Target, a C-type lysozyme inhibitor domain-containing protein from Cyanophyceae: MINNPGAILPESSDSGFIKCNNDEIAIPKNTPVTVLNGNGKRTYSAFINNSLSDITLVLEDKSKAAINKGIVLKPNGSFEITSINLYKGKVSVISAQNSRLSFVECSE

Starting design, a 69-residue minibinder: QPPISEYSPRRAAAIARMGLRVIRSAQEAAEEEPGKGLSRAEARANVLDMMREMYGPDFDEYLERAERQ

Here is the predicted structure of the unmutated complex.
């Protein structure tokens, strides 16, 4: 039997090394803050509200951040950017209280 | 949050660098809407107030070291 080597090749079998950066950012009340810059090599991100107040996370520049107009993270709430509909642009946050966000960004 | 002086030197430096990032981000936001919000100086002062509340009154010293690098 002759295999067709081009017909069934796993596209992800040789996925590259993922480098991850883990960090934390403090958010002054009522002040938009950039969490991640645009990154064309991003493969994964996660964000966890490590504070006692809500944090609004937006998939936009910080000029567009407004309280409750986006992804609202309750205390210990989290959000992920994954390979399915991967967003590679800026991520920004705003909160009504001084707060803290834990996050990771992984890249190829 | 422990005061910044109780962190290891590596962690304290990372906290100070994070404070610098937040200051720059807040100042950029203030510049994008002049006359509708904080001045650059007010944006910096607000971040410093928050960082002192979170990491203690010695934060300024660590920030100054980070700025000189």

The site centres on the target's strand residues Ile25, Ala26, Ile27 and Val33, with Pro28 and Pro32 in the connecting loop. Charged and polar groups border this nonpolar patch, including Asp23, Glu24, Lys62, Asn98 and Arg100. The binder meets it with two helices. All the structures and outcomes we discuss are computed, and none has been confirmed by experiment.

## Design 1

Q: In the binder, Arg21 forms a salt bridge with target Asp23, Val22 rests on target Ile25 and Pro28, and Met50 covers target Ala26, Ile27, Pro28 and Asn98. Do R21M, V22F and M50T reduce predicted affinity?

A: Yes, sharply, and no reliable pose emerges. Disturbed central packing is plausible, but we cannot single out one replacement.

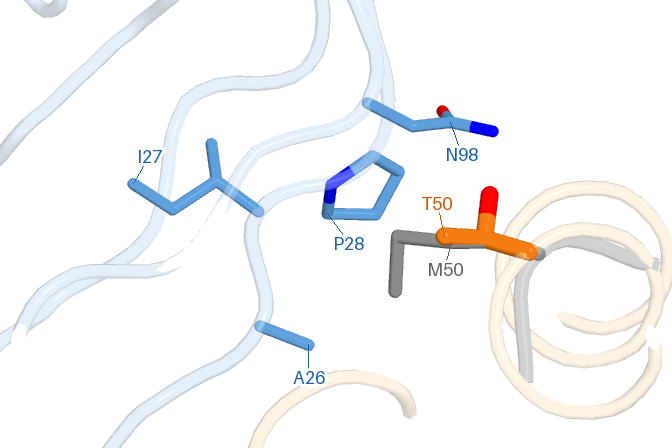
M50T overlaid on the earlier pose near target Ala26, Ile27, Pro28 and Asn98, with the old side chain gray, the new one orange and target residues blue. These views use one predicted model apiece and draw its polar contacts as dashes; the text counts only contacts that most of the models share.

## Design 2

Q: Binder Glu53, in helix 2, only grazes target Asn98. Is E53L harmful or helpful to the modelled complex?

A: Very harmful, and the binder's placement becomes uncertain. So faint a contact does not explain the loss.

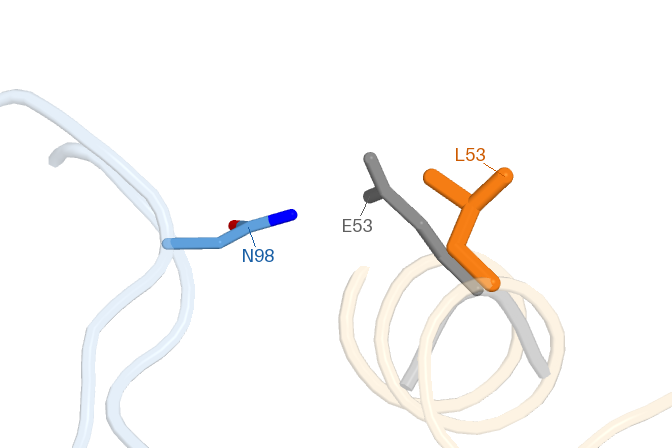
E53L overlaid on the earlier pose beside target Asn98.

## Design 3

Q: On binder helix 1, Arg21 pairs with target Asp23, and Ala29 lies against target Pro32 and Lys62. Do R21W and A29D strengthen the predicted hold?

A: No, computed binding gets weaker, with no dependable pose. Losing the salt bridge or putting a charge against proline could be responsible.

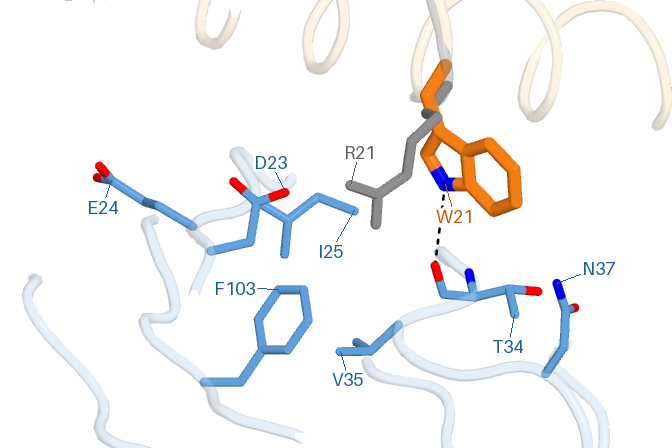
R21W with target Asp23, Ile25, Thr34 and their neighbours.

## Design 4

Q: Consider binder Glu53 again, at the edge of target Asn98. Does E53Q reduce expected affinity?

A: Yes, greatly, leaving the pose unresolved. Glutamine keeps the shape but, like leucine, removes the charge, which suggests that the negative charge matters.

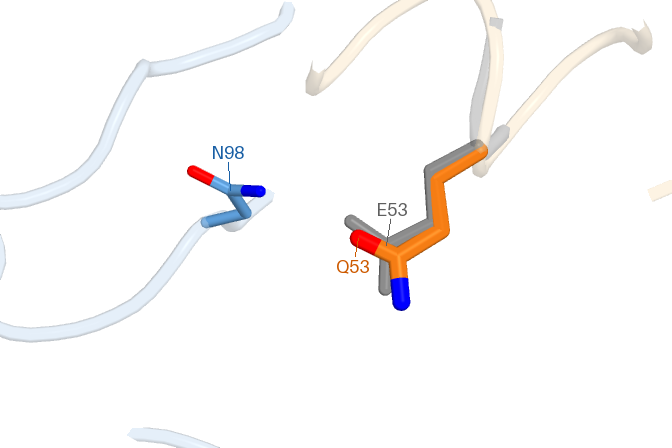
E53Q overlaid on the earlier pose beside target Asn98.

## Design 5

Q: Binder Ser25 touches target Val33 and Lys62 and hydrogen-bonds to the Thr34 backbone. Binder Met50 covers the central patch, while binder Tyr55 brushes target Glu24 and Arg100. Do S25R, M50Y and Y55L harm or help the complex?

A: They are predicted to harm it badly, and no trustworthy pose remains. Larger side chains at 25 and 50 may not fit, though the effects cannot be separated.

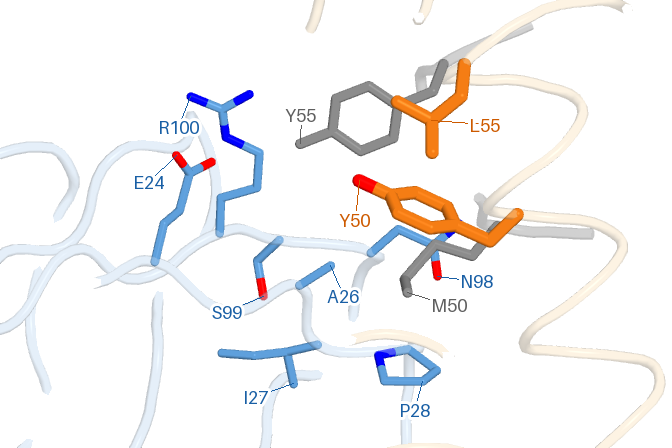
M50Y and Y55L overlaid on the earlier pose near target Glu24, Ala26, Pro28, Asn98 and Arg100.

## Design 6

Q: The binder's Val22 sits on target Ile25 and Pro28, its Glu28 forms a salt bridge with target Lys62, and its Val47 skims target Pro28. Do V22A, E28K and V47I tighten the modelled grip?

A: No, predicted binding is far weaker, and the arrangement is uncertain. Alanine offers less packing surface and lysine could repel target Lys62, so either may contribute.

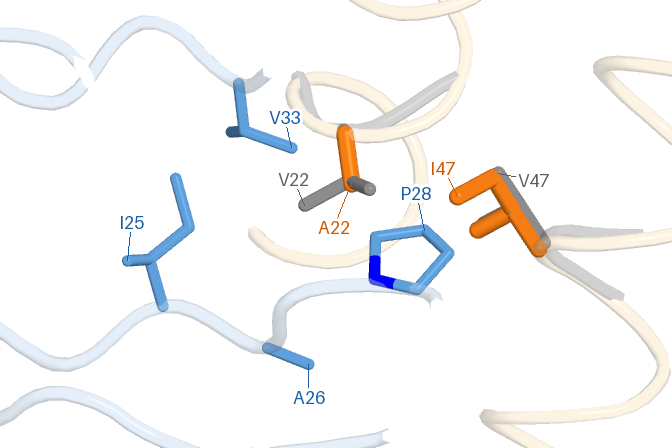
V22A and V47I overlaid on the earlier pose near target Ile25, Ala26, Pro28 and Val33.

## Design 7

Q: Now take binder Arg21 alone, the partner of target Asp23. Does R21F reduce computed affinity?

A: Yes, it does, and the pose is unreliable. Phenylalanine probably gives up the salt bridge without offering any polar bond in return. The starting design is still the running best.

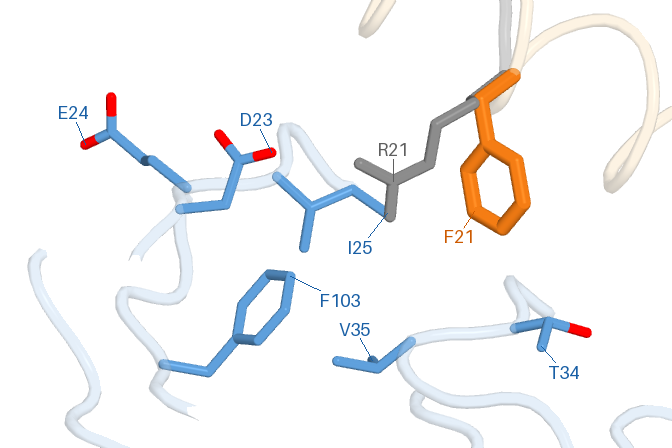
R21F with target Asp23, Ile25, Thr34 and Phe103.

## Design 8

Q: The binder's Ala29 touches target Pro32 and Lys62, its loop residue Glu32 lies near the like-charged target Asp61, and its Tyr55 grazes target Glu24 and Arg100. Are A29Y, E32A and Y55R harmful or helpful?

A: Helpful in the prediction, and all three enter the running best. The pose shifts: Tyr29 lies against target Asn30 and Pro32, Ala32 has no stable contact, and Arg55 pairs with target Asp23 and hydrogen-bonds to the Glu24 backbone.

Elsewhere in the binder, Arg11 bonds to the target's Asn22 backbone, Met18 trades target Ala26 for Asp23 and Phe103, and Gln1 leaves target Arg100. Aromatic packing on proline, relief of repulsion and the new salt bridge could each help.

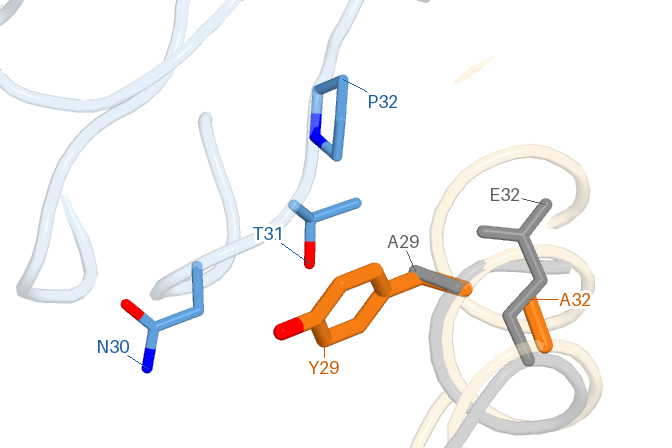
A29Y and E32A, with the old binder overlaid on the new pose, near target Asn30, Thr31 and Pro32.

## Design 9

Q: The binder's Arg21 now hydrogen-bonds to the target's Thr34 backbone and its Ser25 to target Lys62, while its Arg55 engages target Asp23 and Glu24. Do R21W, S25A and R55Y strengthen the predicted hold?

A: No, modelled binding becomes much weaker. In a shifted pose, Trp21 rests on target Val33, Ala25 has no lasting partner, and Tyr55 hydrogen-bonds to target Glu24. Binder Gln1 and Met18 recover their original contacts, and binder Arg11 loses its bond. The lost polar interactions are a possible cause.

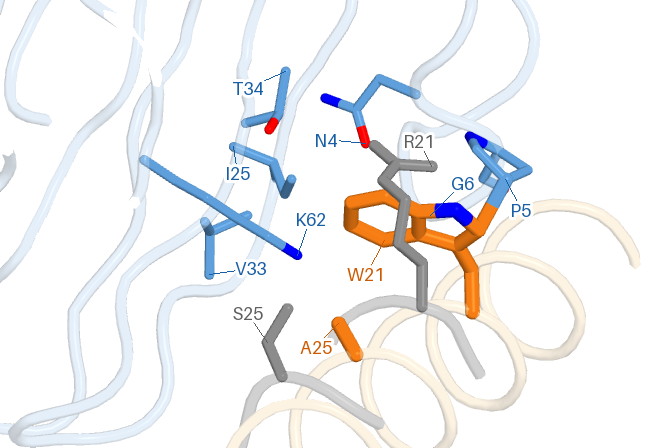
R21W and S25A with target Ile25, Val33, Thr34 and Lys62.

## Design 10

Q: The binder's Met18 lies on target Asp23, Ile25 and Phe103, its Met50 spans the central patch, and its Arg55 engages target Asp23 and Glu24. Do M18K, M50V and R55H reduce expected affinity?

A: Yes, by a wide margin. Lys18 forms a salt bridge with target Asp23 but loses methionine's packing, Val50 no longer reaches target Ile27 or Pro28, and His55 finds no steady partner. Binder Asn46 meets target Lys29, but binder Arg21 and Val22 let go of target Thr34 and Ile25, respectively. The new contacts apparently cannot repay these losses.

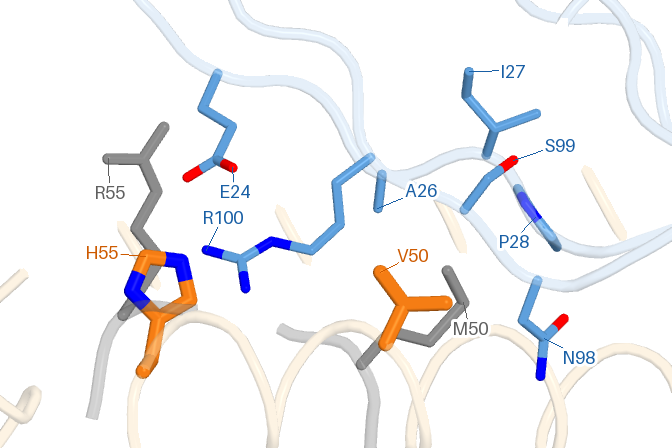
M50V and R55H with target Glu24, Ala26, Ile27, Pro28 and Asn98.

## Design 11

Q: Binder Arg21 bonds to the target's Thr34 backbone, and binder Arg55 to target Asp23 and Glu24. Are R21W and R55Y harmful or helpful to the modelled complex?

A: Helpful, and both are carried forward. Trp21 keeps the backbone bond, as its ring NH allows and phenylalanine's ring would not, while Tyr55 just brushes target Glu24 and Arg100. The pose shifts, returning binder Met18 to target Ala26 and releasing binder Arg11. Binder Ser25 regains target Val33 and the Thr34 backbone.

Design 9 differs from this one only by S25A. That isolates Ser25 as important here, probably through its hydroxyl.

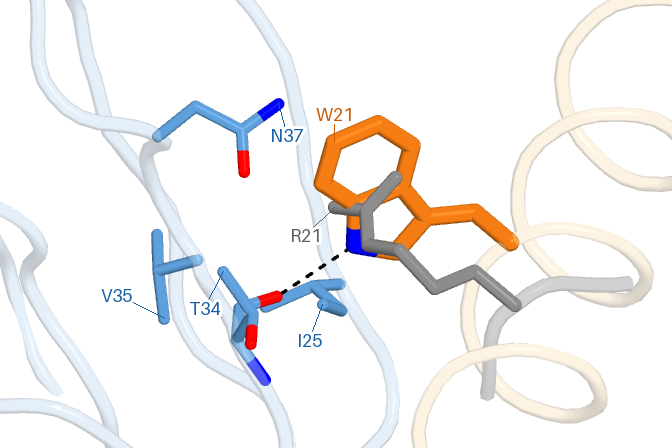
R21W with target Ile25, Thr34, Val35 and Asn37.

## Design 12

Q: Binder Met50 reaches from helix 2 across target Ala26, Ile27, Pro28 and Asn98. Does M50N strengthen the computed hold?

A: No, predicted binding falls steeply, with no convincing pose. This largely nonpolar surface seems to need a long, flexible, hydrophobic side chain, consistent with the designs carrying threonine, tyrosine and valine.

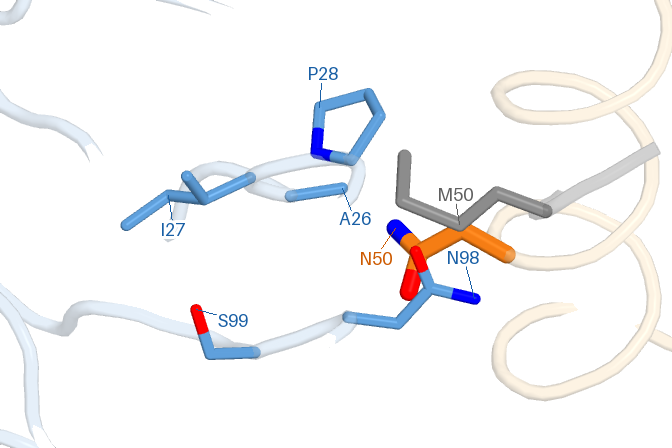
M50N with target Ala26, Ile27, Pro28 and Asn98.

## Design 13

Q: Binder Ala32 sits in the loop without a regular target contact. Does A32S reduce predicted affinity?

A: No, it raises it, and Ser32 joins the running best. The serine lightly touches target Ser63, and binder Pro34 now settles against that same residue. A small polar side chain may position the loop better without glutamate's charge.

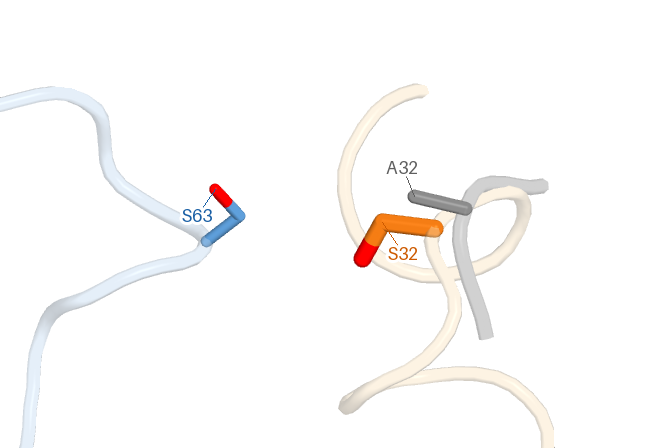
A32S beside target Ser63.

## Design 14

Q: Binder Ile15, in helix 1, makes glancing contact with target Glu24. Is I15E harmful or helpful?

A: Very harmful in the prediction, which cannot place the binder reliably. Repulsion between the new carboxylate and target Glu24 is a reasonable guess.

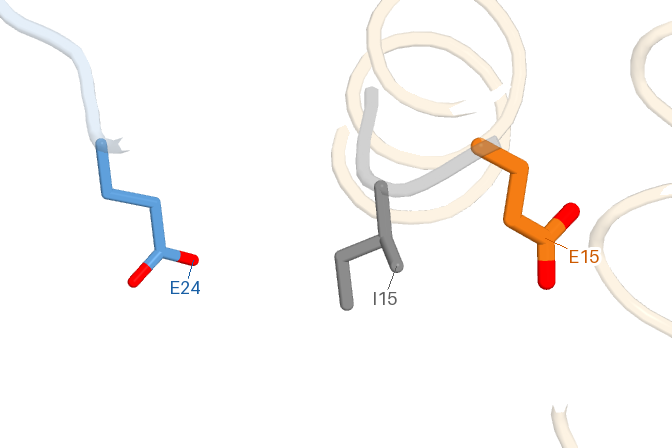
I15E overlaid on the earlier pose beside target Glu24.

## Design 15

Q: Binder Tyr29 lies against target Thr31, Pro32 and Lys62, and binder Met54 against target Ala26, Asn98, Ser99 and Arg100. Do Y29R and M54Q strengthen the modelled grip?

A: No, expected binding is far weaker, and the pose is in doubt. Arginine brings positive charge near target Lys62, and glutamine makes a packing residue polar. Either could be costly.

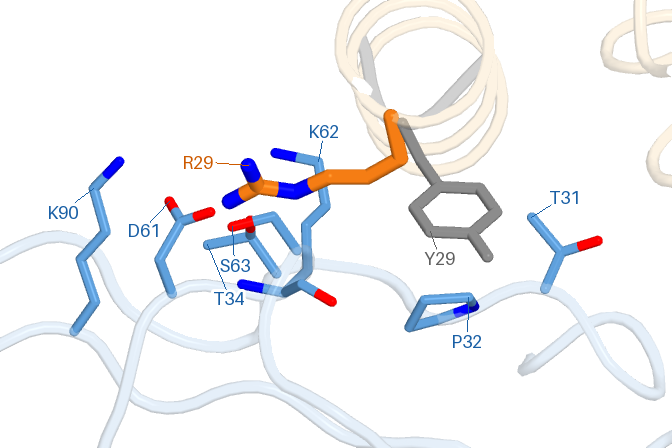
Y29R overlaid on the earlier pose near target Thr31, Pro32 and Lys62.

## Design 16

Q: In the binder's loop, Pro34 rests on target Ser63. Does P34Y reduce computed affinity?

A: No, it leaves it about as it is, and the running best keeps proline. Tyrosine also lies against target Ser63, suggesting that this edge accepts either ring.

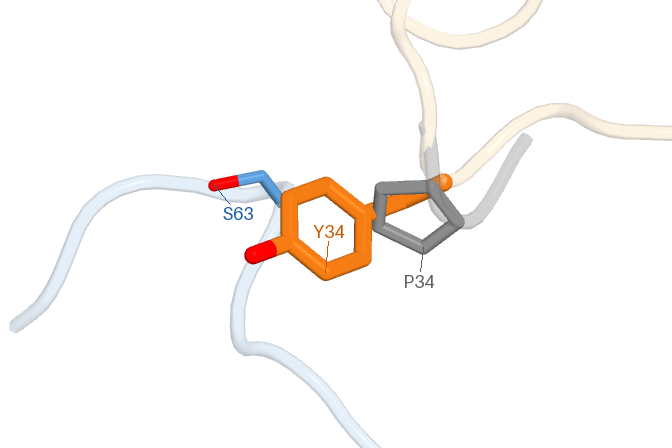
P34Y beside target Ser63.

## What the predictions favor

The overall best is design 13, predicted to bind far better than the start. Its net replacements are R21W, A29Y and E32S, with Tyr55 restored.

Final sequence: QPPISEYSPRRAAAIARMGLWVIRSAQEYAESEPGKGLSRAEARANVLDMMREMYGPDFDEYLERAERQ

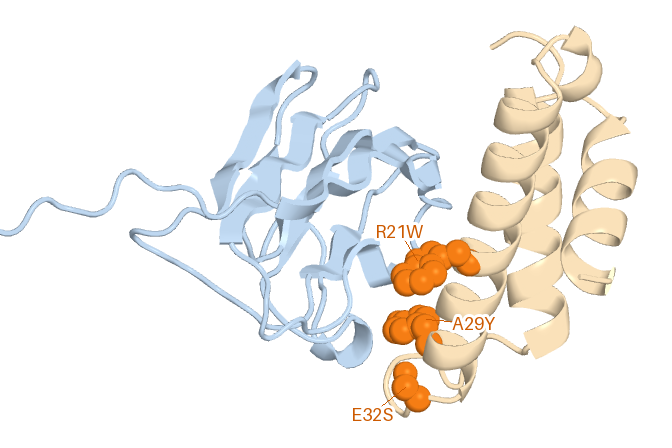
The final complex, with the target pale blue, the binder pale orange and side chains that differ from the start as orange spheres.

The predictions favor a hydrophobic centre, with binder Met18, Val22, Val47, Met50 and Met54 over the target stretch from Ile25 to Pro28. The case for long, flexible Met50 is clearest, since the others change only alongside further replacements. Next to this centre, they favor a small hydroxyl at binder Ser25 and a hydrogen-bond donor at 21, both directed at target Thr34.

At the rim, the favored binder has aromatic Tyr29 on target Pro32, acidic Glu28 facing target Lys62, and small, neutral Ser32 near target Ser63. Support for Trp21, Glu28 and Tyr29 comes only from combined replacements. Binder Glu53, which finally hydrogen-bonds to target Asn98, appears to need its charge.

The predictions argue against shortening binder Met50, removing the Ser25 hydroxyl, neutralizing Glu53, or replacing Ile15 with an acid beside target Glu24.